Client: My target is a cytochrome c-552/4 domain-containing protein from Spirochaetota, possibly just one domain of it: MRIYIVWLLLLFAFLAARKNASFVGVAVCKKCHESEAIGNQYKSWQQSPHAKAYLLLKQEKALSLAKELSIENPSDNEKCLACHTTGLGKNPALWEDGVGCESCHGPGNMYNSYENHVALGNREVAYKKALSFGMYPILGTDGIKAREKVCRSCHNEKRPCYPKDPAEQQHQYLPLQLIADFAFPHRLRR

The starting design is a 63-residue minibinder: SMERFLADRNRKELKTVLAYVEEMIAEYSSSSSSSSSSSSYRERVLEAYKEMKRLTERRLYGR

Modelled complex:
């Protein structure tokens, strides 16, 4: 067995992880992704429940649930923030983004730059560049497994706010839409 | 919607979706015995994957 190869792979993964562990916020993504020329993904997201996920923690339903769970303030509680914000709630400056772009696509501190994100005339190459800089591989049919993993990190029966009413469970916790086309389709134009 | 997603897929992609869905059906069928109140959730998830399989096969094979 090549123990050097195993240690080299571990070292490379460790170095990449040290460079990739930072969320930048929706405002950074918006600079380009509010453009109609590429499909205005920002607008589609802004109109979604994910954009409002942090504000939901301040609503009466969330406050009532928090009392049942002996949580004094859900809007600053780690269990609530883990799913109602971007990046597990570790950066309070980003809490009001709710579930932002990076919650699905991965932390963008490295791939948000033009250099690491764009390949003129070749979106497949651009995507592969972004993947090497920390984007999650959730696009297309090839990404279906990774996409389900991202969705189910929050949309599962074990989370604190999992509803008891089956009618409330239907839309957010069954896989029919979860791995195909949930939240919003917000394709790149063309 | 799932039908819209599948409508945009070519034959190779539909086979990828089918293979994934079959993997999930096998997983949810084999490991269901340990949970009590969430067993209805697992059954609903399993039924959702079965419906996804049906829709995908219908597009692939016309069944």
């Amino acid at each position: 067995m090549r123990i050097y190869i195993v240690w080299l792979l571990l070292l490379f993964a460790f170095l990449a992880a040290r460079k990739n562990a930072s969320f930048v916020g929706v405002a950074v993504c918006k600079k380009c992704h509010e453009s109609e020329a590429i499909g205005n993904q920002y607008k589609s997201w802004q109109q979604s429940p994910h954009a409002k996920a942090y504000l939901l923690l301040k609503q009466e339903k969330a406050l009532s649930l928090a009392k049942e769970l002996s949580i004094e303030n859900p809007s600053d509680n780690e269990k609530c923030l883990a799913c109602h914000t971007t990046g597990l709630g570790k950066n309070p400056a980003l809490w009001e983004d709710g579930v932002g772009c990076e919650s699905c696509h991965g932390p963008g501190n490295m791939y948000n730059s033009y250099e690491n994100h764009v390949a003129l005339g070749n979106r497949e190459v651009a995507y592969k560049k972004a993947l090497s800089f920390g984007m999650y591989p959730i696009l297309g049919t090839d990404g279906i497994k990774a996409r389900e993993k991202v969705c189910r990190s929050c949309h599962n029966e074990k989370r604190p706010c999992y509803p008891k009413d089956p009618a409330e469970q239907q839309h957010q916790y069954l896989p029919l839409q979860l791995i195909a086309d949930f939240a919003f389709p917000h394709r790149l134009r063309r | 919607s799932m039908e819209r997603f599948l409508a945009d897929r070519n034959r190779k992609e539909l086979k990828t979706v089918l293979a994934y869905v079959e993997e999930m059906i096998a997983e949810y069928s084999s490991s269901s015995s340990s949970s009590s109140s969430s067993s209805s959730y697992r059954e609903r998830v399993l039924e959702a994957y079965k419906e996804m399989k049906r829709l995908t096969e219908r597009r692939l094979y016309g069944r």

How does it sit?

Consultant: Every structure and binding verdict here is predicted, not measured. On the binder's first helix, M2 and F5 rest against target L176 and A180, and D8 pairs with target R187. On the second, E13 and T16 meet target T141, Y20 lies across target I144, K145 and E148, hydrogen bonding to the last, and E23 forms a salt bridge with target K145.

On the third, Y41 sits against target E157 and Y162 and hydrogen bonds to target R152 and the Y173 backbone. Binder R44 reaches target Q169 and L174. Binder V45, A48 and Y49 surround target P175, with Y49 also bonding to target E148, and binder M52 touches target L176.

Client: Is the Y41F design predicted to outperform this parent sequence at binding?

Consultant: No, they are predicted to perform alike, so the parent sequence stays. Removing the hydroxyl costs the hydrogen bonds to target R152 and Y173, but the ring still lies against target E157, Y162 and Y173. That suggests the ring matters more than those bonds.

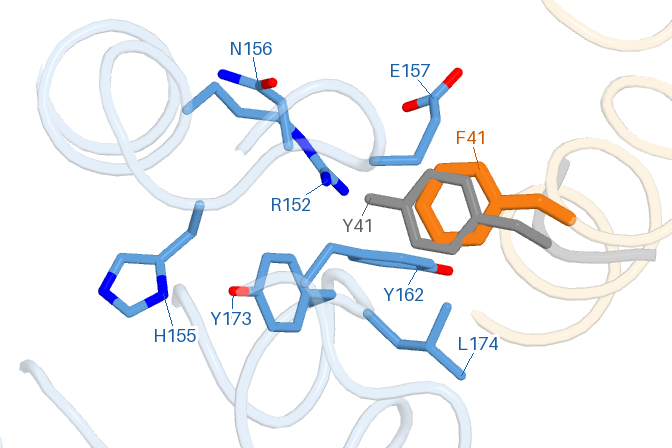
Binder Y41F near target R152, E157, Y162 and Y173, with the old side chain gray, the new one orange and target residues blue. Throughout, dashed lines are the polar contacts of just the one model drawn; the text goes by what most predictions agree on, which may be fewer bonds.

Client: Any predicted binding penalty from F5W?

Consultant: None; it's a predicted bonus, and W5 joins the parent sequence. Both rings rest on target A180, so the contacts don't explain the gain. A larger ring may simply cover that small side chain better.

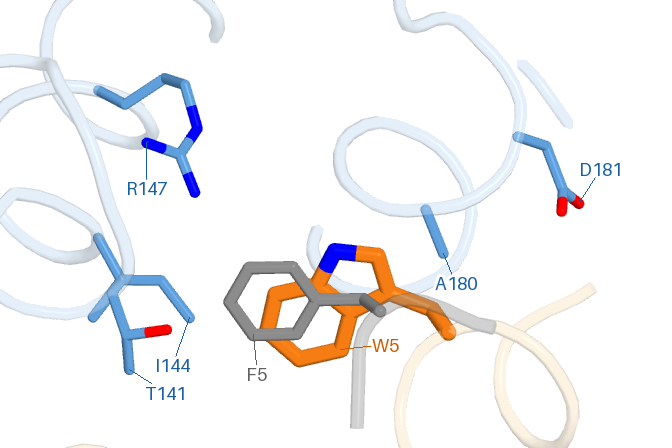
Binder F5W with target I144, R147, A180 and D181.

Client: Would E13I/S38A/Y49L be a step backward for this binder?

Consultant: Yes, predicted binding worsens sharply, and the design is dropped. It has no reliable placement on the target. In the parent sequence, E13 meets target T141, S38 grazes target E157, and Y49 bonds to target E148 while touching target P175 and L176. Leucine has neither ring nor hydroxyl, a plausible cause, though the other substitutions could share the blame.

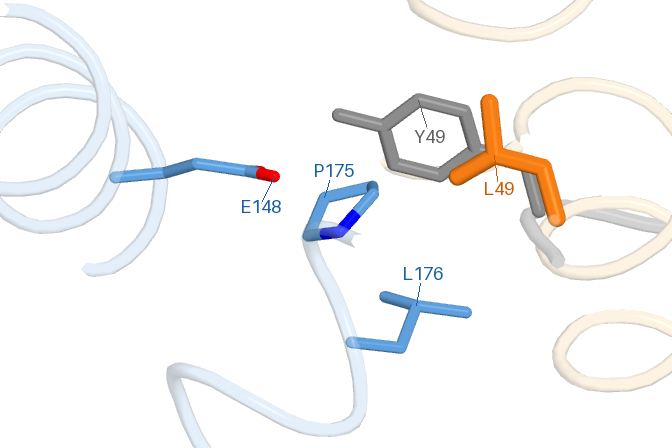
Binder Y49L, overlaid on the earlier design's pose, with target E148, P175 and L176.

Client: Should M2Y/Y49D be expected to outperform the parent sequence?

Consultant: No, it is predicted to underperform badly, again without a trustworthy pose, and is discarded. Binder M2 normally lies on target L176 and A180, where tyrosine might be too bulky. Aspartate at binder position 49 would put a negative charge near target E148, in place of a hydrogen bond donor. Either could be responsible.

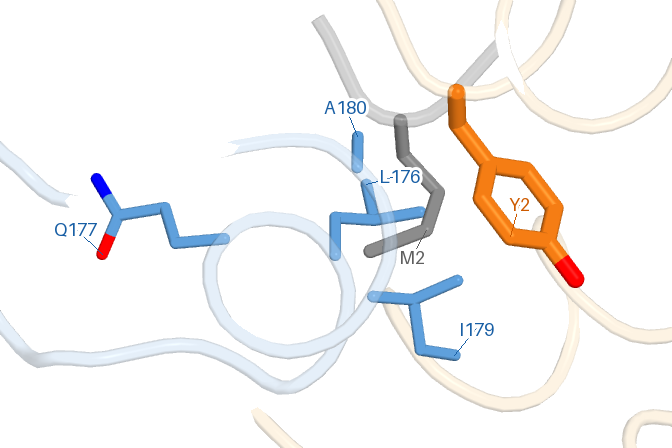
Binder M2Y with target L176, Q177, I179 and A180.

Client: Is any binding penalty expected from E13H/Y41W?

Consultant: Yes, a predicted penalty, so neither is kept. Binder H13 still meets target T141. W41 leans on target R152, E157 and Y162, but hydrogen bonds to Y162 instead of R152 and the Y173 backbone. Binder Y49 loses packing against target E148 and L176, while binder M52 gains target I179. The bigger ring may shift the third helix, but its effect isn't isolated.

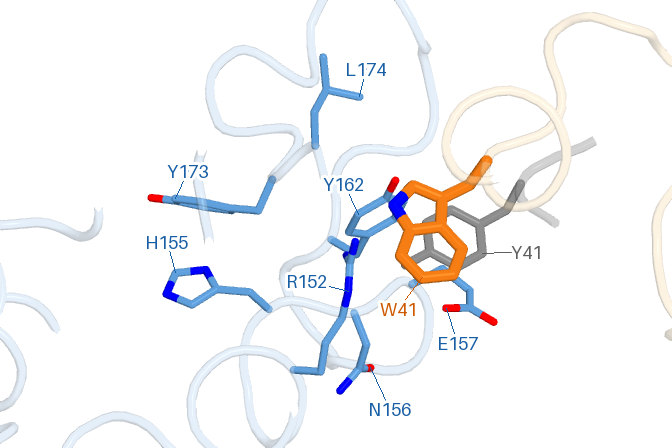
Binder Y41W with target R152, E157, Y162 and Y173.

Client: Would Y20R/E23H set the binder back?

Consultant: Yes, a long way in predicted binding, so the parent sequence stands. No dependable pose emerges. The design gives up both the ring lying across target I144, K145 and E148 and the acid paired with K145. Arginine may also be repelled by that lysine.

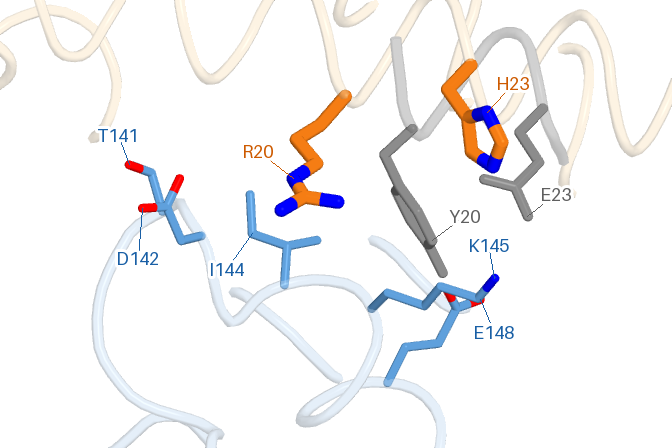
Binder Y20R/E23H with target I144, K145 and E148.

Client: Does E23G/S38K beat the parent sequence in predicted binding?

Consultant: No, it underperforms and is set aside. Glycine loses the salt bridge to target K145 and tends to destabilize helices. Binder K38 rests against target E157, which serine only brushes. Binder E51 and M52 pick up target L176 and I179 respectively, while binder Y49 loses L176. The missing bridge is a reasonable suspect.

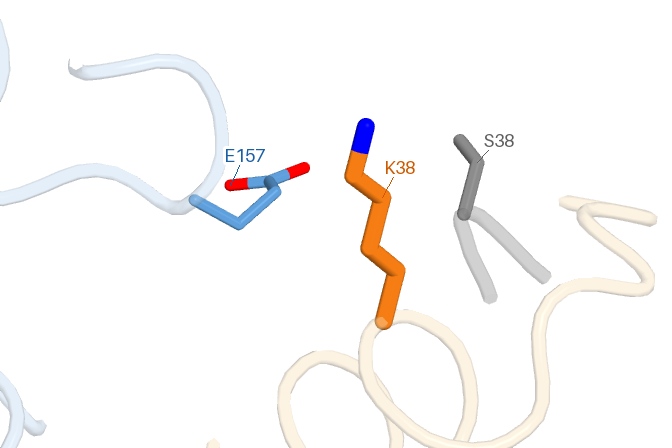
Binder S38K beside target E157.

Client: Any predicted penalty from E23R alone?

Consultant: Yes, modelled binding weakens, so E23 stays. Arginine finds no lasting contact to replace the bridge to target K145, and binder Y20 loses its packing against target E148. Together with the histidine and glycine designs, this suggests that the position needs a negative charge facing the lysine.

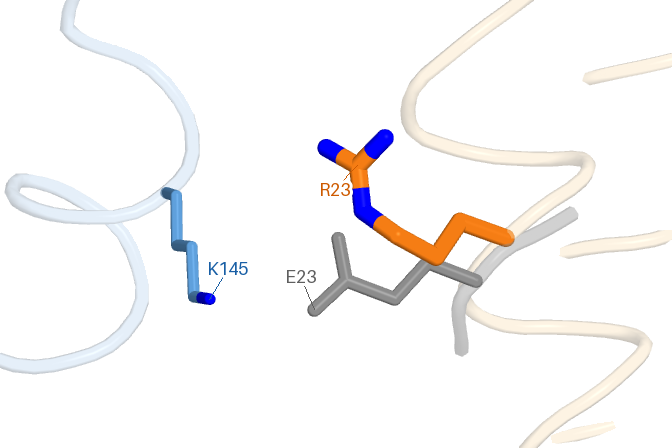
Binder E23R beside target K145.

Client: Would Y20F/S37F/A48S be a step backward?

Consultant: No, a predicted step forward, and this becomes the parent sequence. Binder F20 gives up the hydrogen bond to target E148, keeps its packing and adds target I179. In the binder's loop, F37 brushes target Y162 and Q169, where serine has no steady partner. S48 rests on target P175, whereas alanine only grazes target L176.

Elsewhere, binder M52 gains target I179, binder Y41 gains target N156 but loses its bond to the target Y173 backbone, and binder Y49 loses packing against target E148 and L176. Better hydrophobic coverage around target I179 may help, but no single substitution can take the credit.

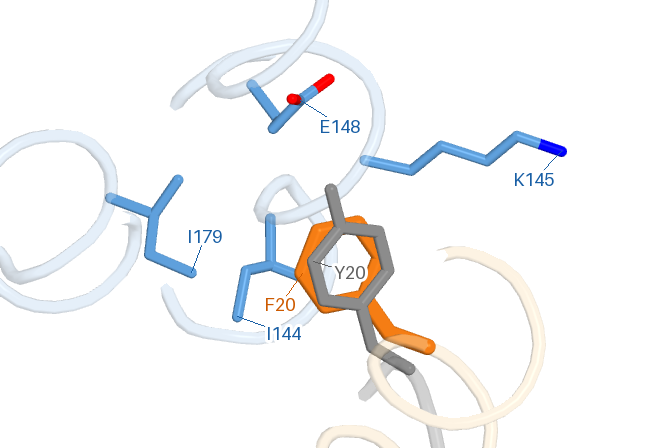
Binder Y20F with target I144, K145, E148 and I179.

Client: Is M2N predicted to outperform that new parent sequence?

Consultant: No, it underperforms, and M2 remains. Both side chains touch target L176, so the contacts alone don't explain it. Presumably a short, polar amide suits leucine less well than flexible, nonpolar methionine does.

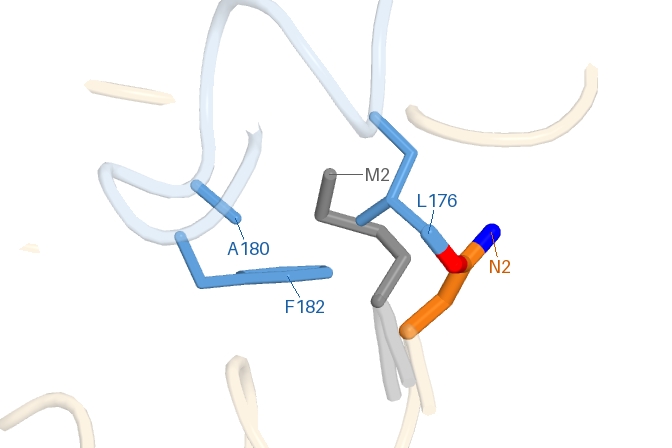
Binder M2N with target L176, A180 and F182.

Client: Any expected binding penalty from M2N/M24K/S38T?

Consultant: Yes, a computed penalty, and nothing carries forward. Binder position 2 now leaves target L176 and merely skims target Q177. Binder T38 only grazes target E157, which serine sits against. Binder K24 turns methionine's glancing contact with target E148 into a salt bridge, and binder Y28 gains a hydrogen bond to target R152. Those polar additions apparently don't offset the losses.

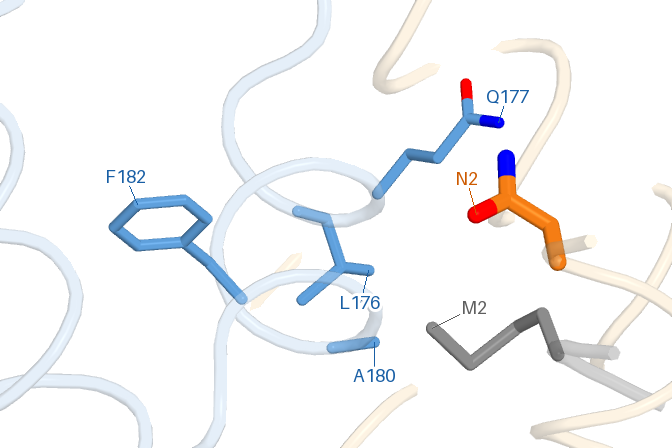
Binder M2N with target L176, Q177, A180 and F182.

Client: Would W5Y/V45S move the binder backward?

Consultant: No, forward in predicted binding, and both enter the parent sequence. Binder Y5 keeps target A180 and adds target I179, while S45 rests on target P175 as valine does. The binder's S1 backbone now bonds to target D181, its M2 reaches target A180, and its Y41 regains the target Y173 backbone, although its E13 loses a hydrogen bond to target T141. The first helix seems better seated, but either substitution could contribute.

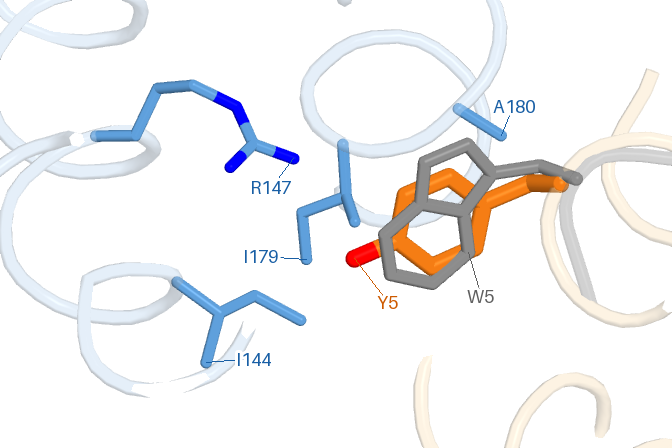
Binder W5Y, with the old binder overlaid on the new pose, near target I144, R147, I179 and A180.

Client: Does E13L/F37Q outdo the parent sequence at modelled binding?

Consultant: No, it falls far short, has no credible pose and is dropped. In the current parent sequence, F37 nestles against target R152, N156, E157 and K158, and E13 touches target T141. Long charged side chains have nonpolar stems that a ring can cover, and glutamine may do that poorly. Still, both designs with an aliphatic residue at binder position 13 lack a reliable pose, so E13L is also suspect.

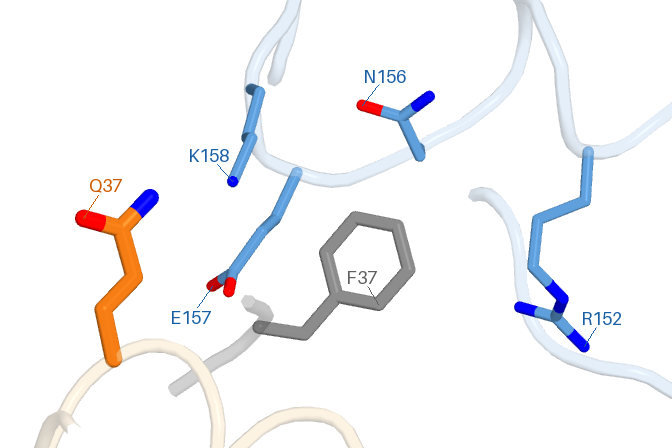
Binder F37Q, overlaid on the earlier design's pose, with target R152, N156, E157 and K158.

Client: Any predicted cost to binding from M2F/F20Y/F37S?

Consultant: Yes, a large predicted penalty, so the parent sequence holds. Binder F2 keeps target L176 and A180 and adds I179. Binder Y20 recovers the hydrogen bond to target E148 but loses target I179. Binder S37 has no steady contact, and its neighbors S36 and S38 lose their hydrogen bonds to target K158 and E157. I infer that F37 helps hold this loop against the target, though it never changes alone.

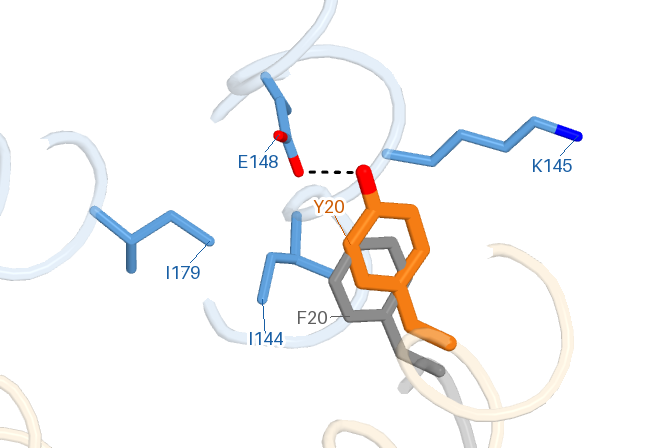
Binder F20Y with target I144, K145, E148 and I179.

Client: Would M52R be a step backward?

Consultant: Yes, predicted binding worsens greatly, and M52 stays. Methionine covers target P175, L176 and I179. Arginine keeps only L176 of these and forms a salt bridge with target E148. Binder S1, M2 and Y5 also lose their contacts with target D181, A180 and I179 respectively. A new bridge apparently cannot pay for putting a charge into this hydrophobic patch.

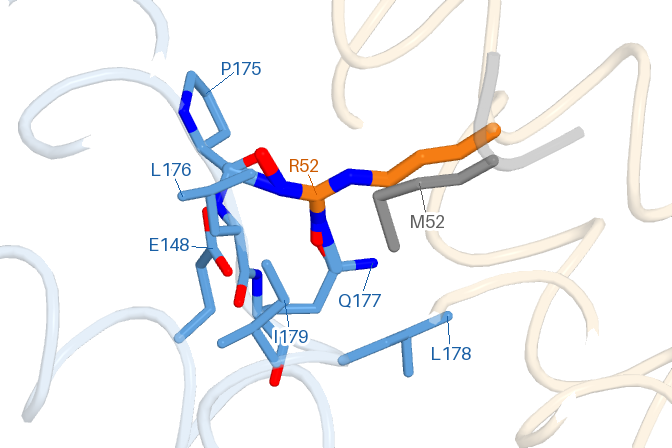
Binder M52R with target E148, P175, L176 and I179.

Client: Which design comes out best overall?

Consultant: The one carrying F5Y/Y20F/S37F/V45S/A48S relative to the start, which it far surpasses in predicted binding, with a confidently modelled interface: SMERYLADRNRKELKTVLAFVEEMIAEYSSSSSSSSFSSSYRERSLESYKEMKRLTERRLYGR

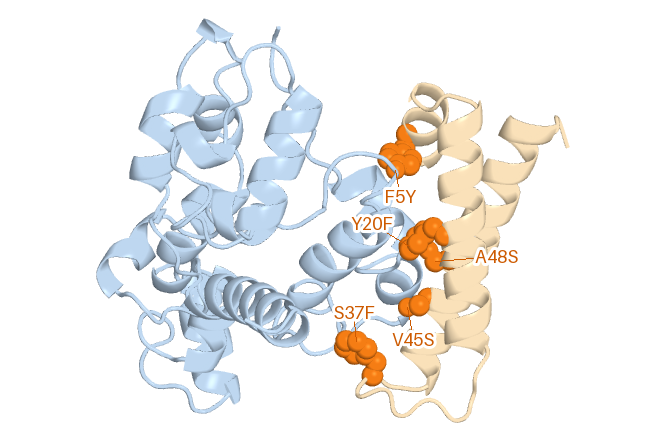
The whole final complex, with the target pale blue, the binder pale orange and side chains that differ from the start as orange spheres.

Client: So what does this target want from a binder?

Consultant: The predictions favor nonpolar coverage of target I144, P175, L176, I179 and A180, supplied by methionines at binder positions 2 and 52 and aromatic rings at 5, 20 and 49. Small serines fit at binder positions 45 and 48, beside target P175. Rings at binder positions 37 and 41 cover the region around target R152 and E157, and the Y41 hydroxyl appears dispensable in the starting design. Among polar contacts, the clearest preference is for an acid at binder position 23, facing target K145.

The predictions disfavor asparagine at binder position 2 and arginine at 23 or 52, each of which hurts on its own. They also caution against replacing binder E13, F37 or Y49, though that evidence comes only from combined substitutions. Above all, they favor keeping the hydrophobic packing over trading it for a new salt bridge.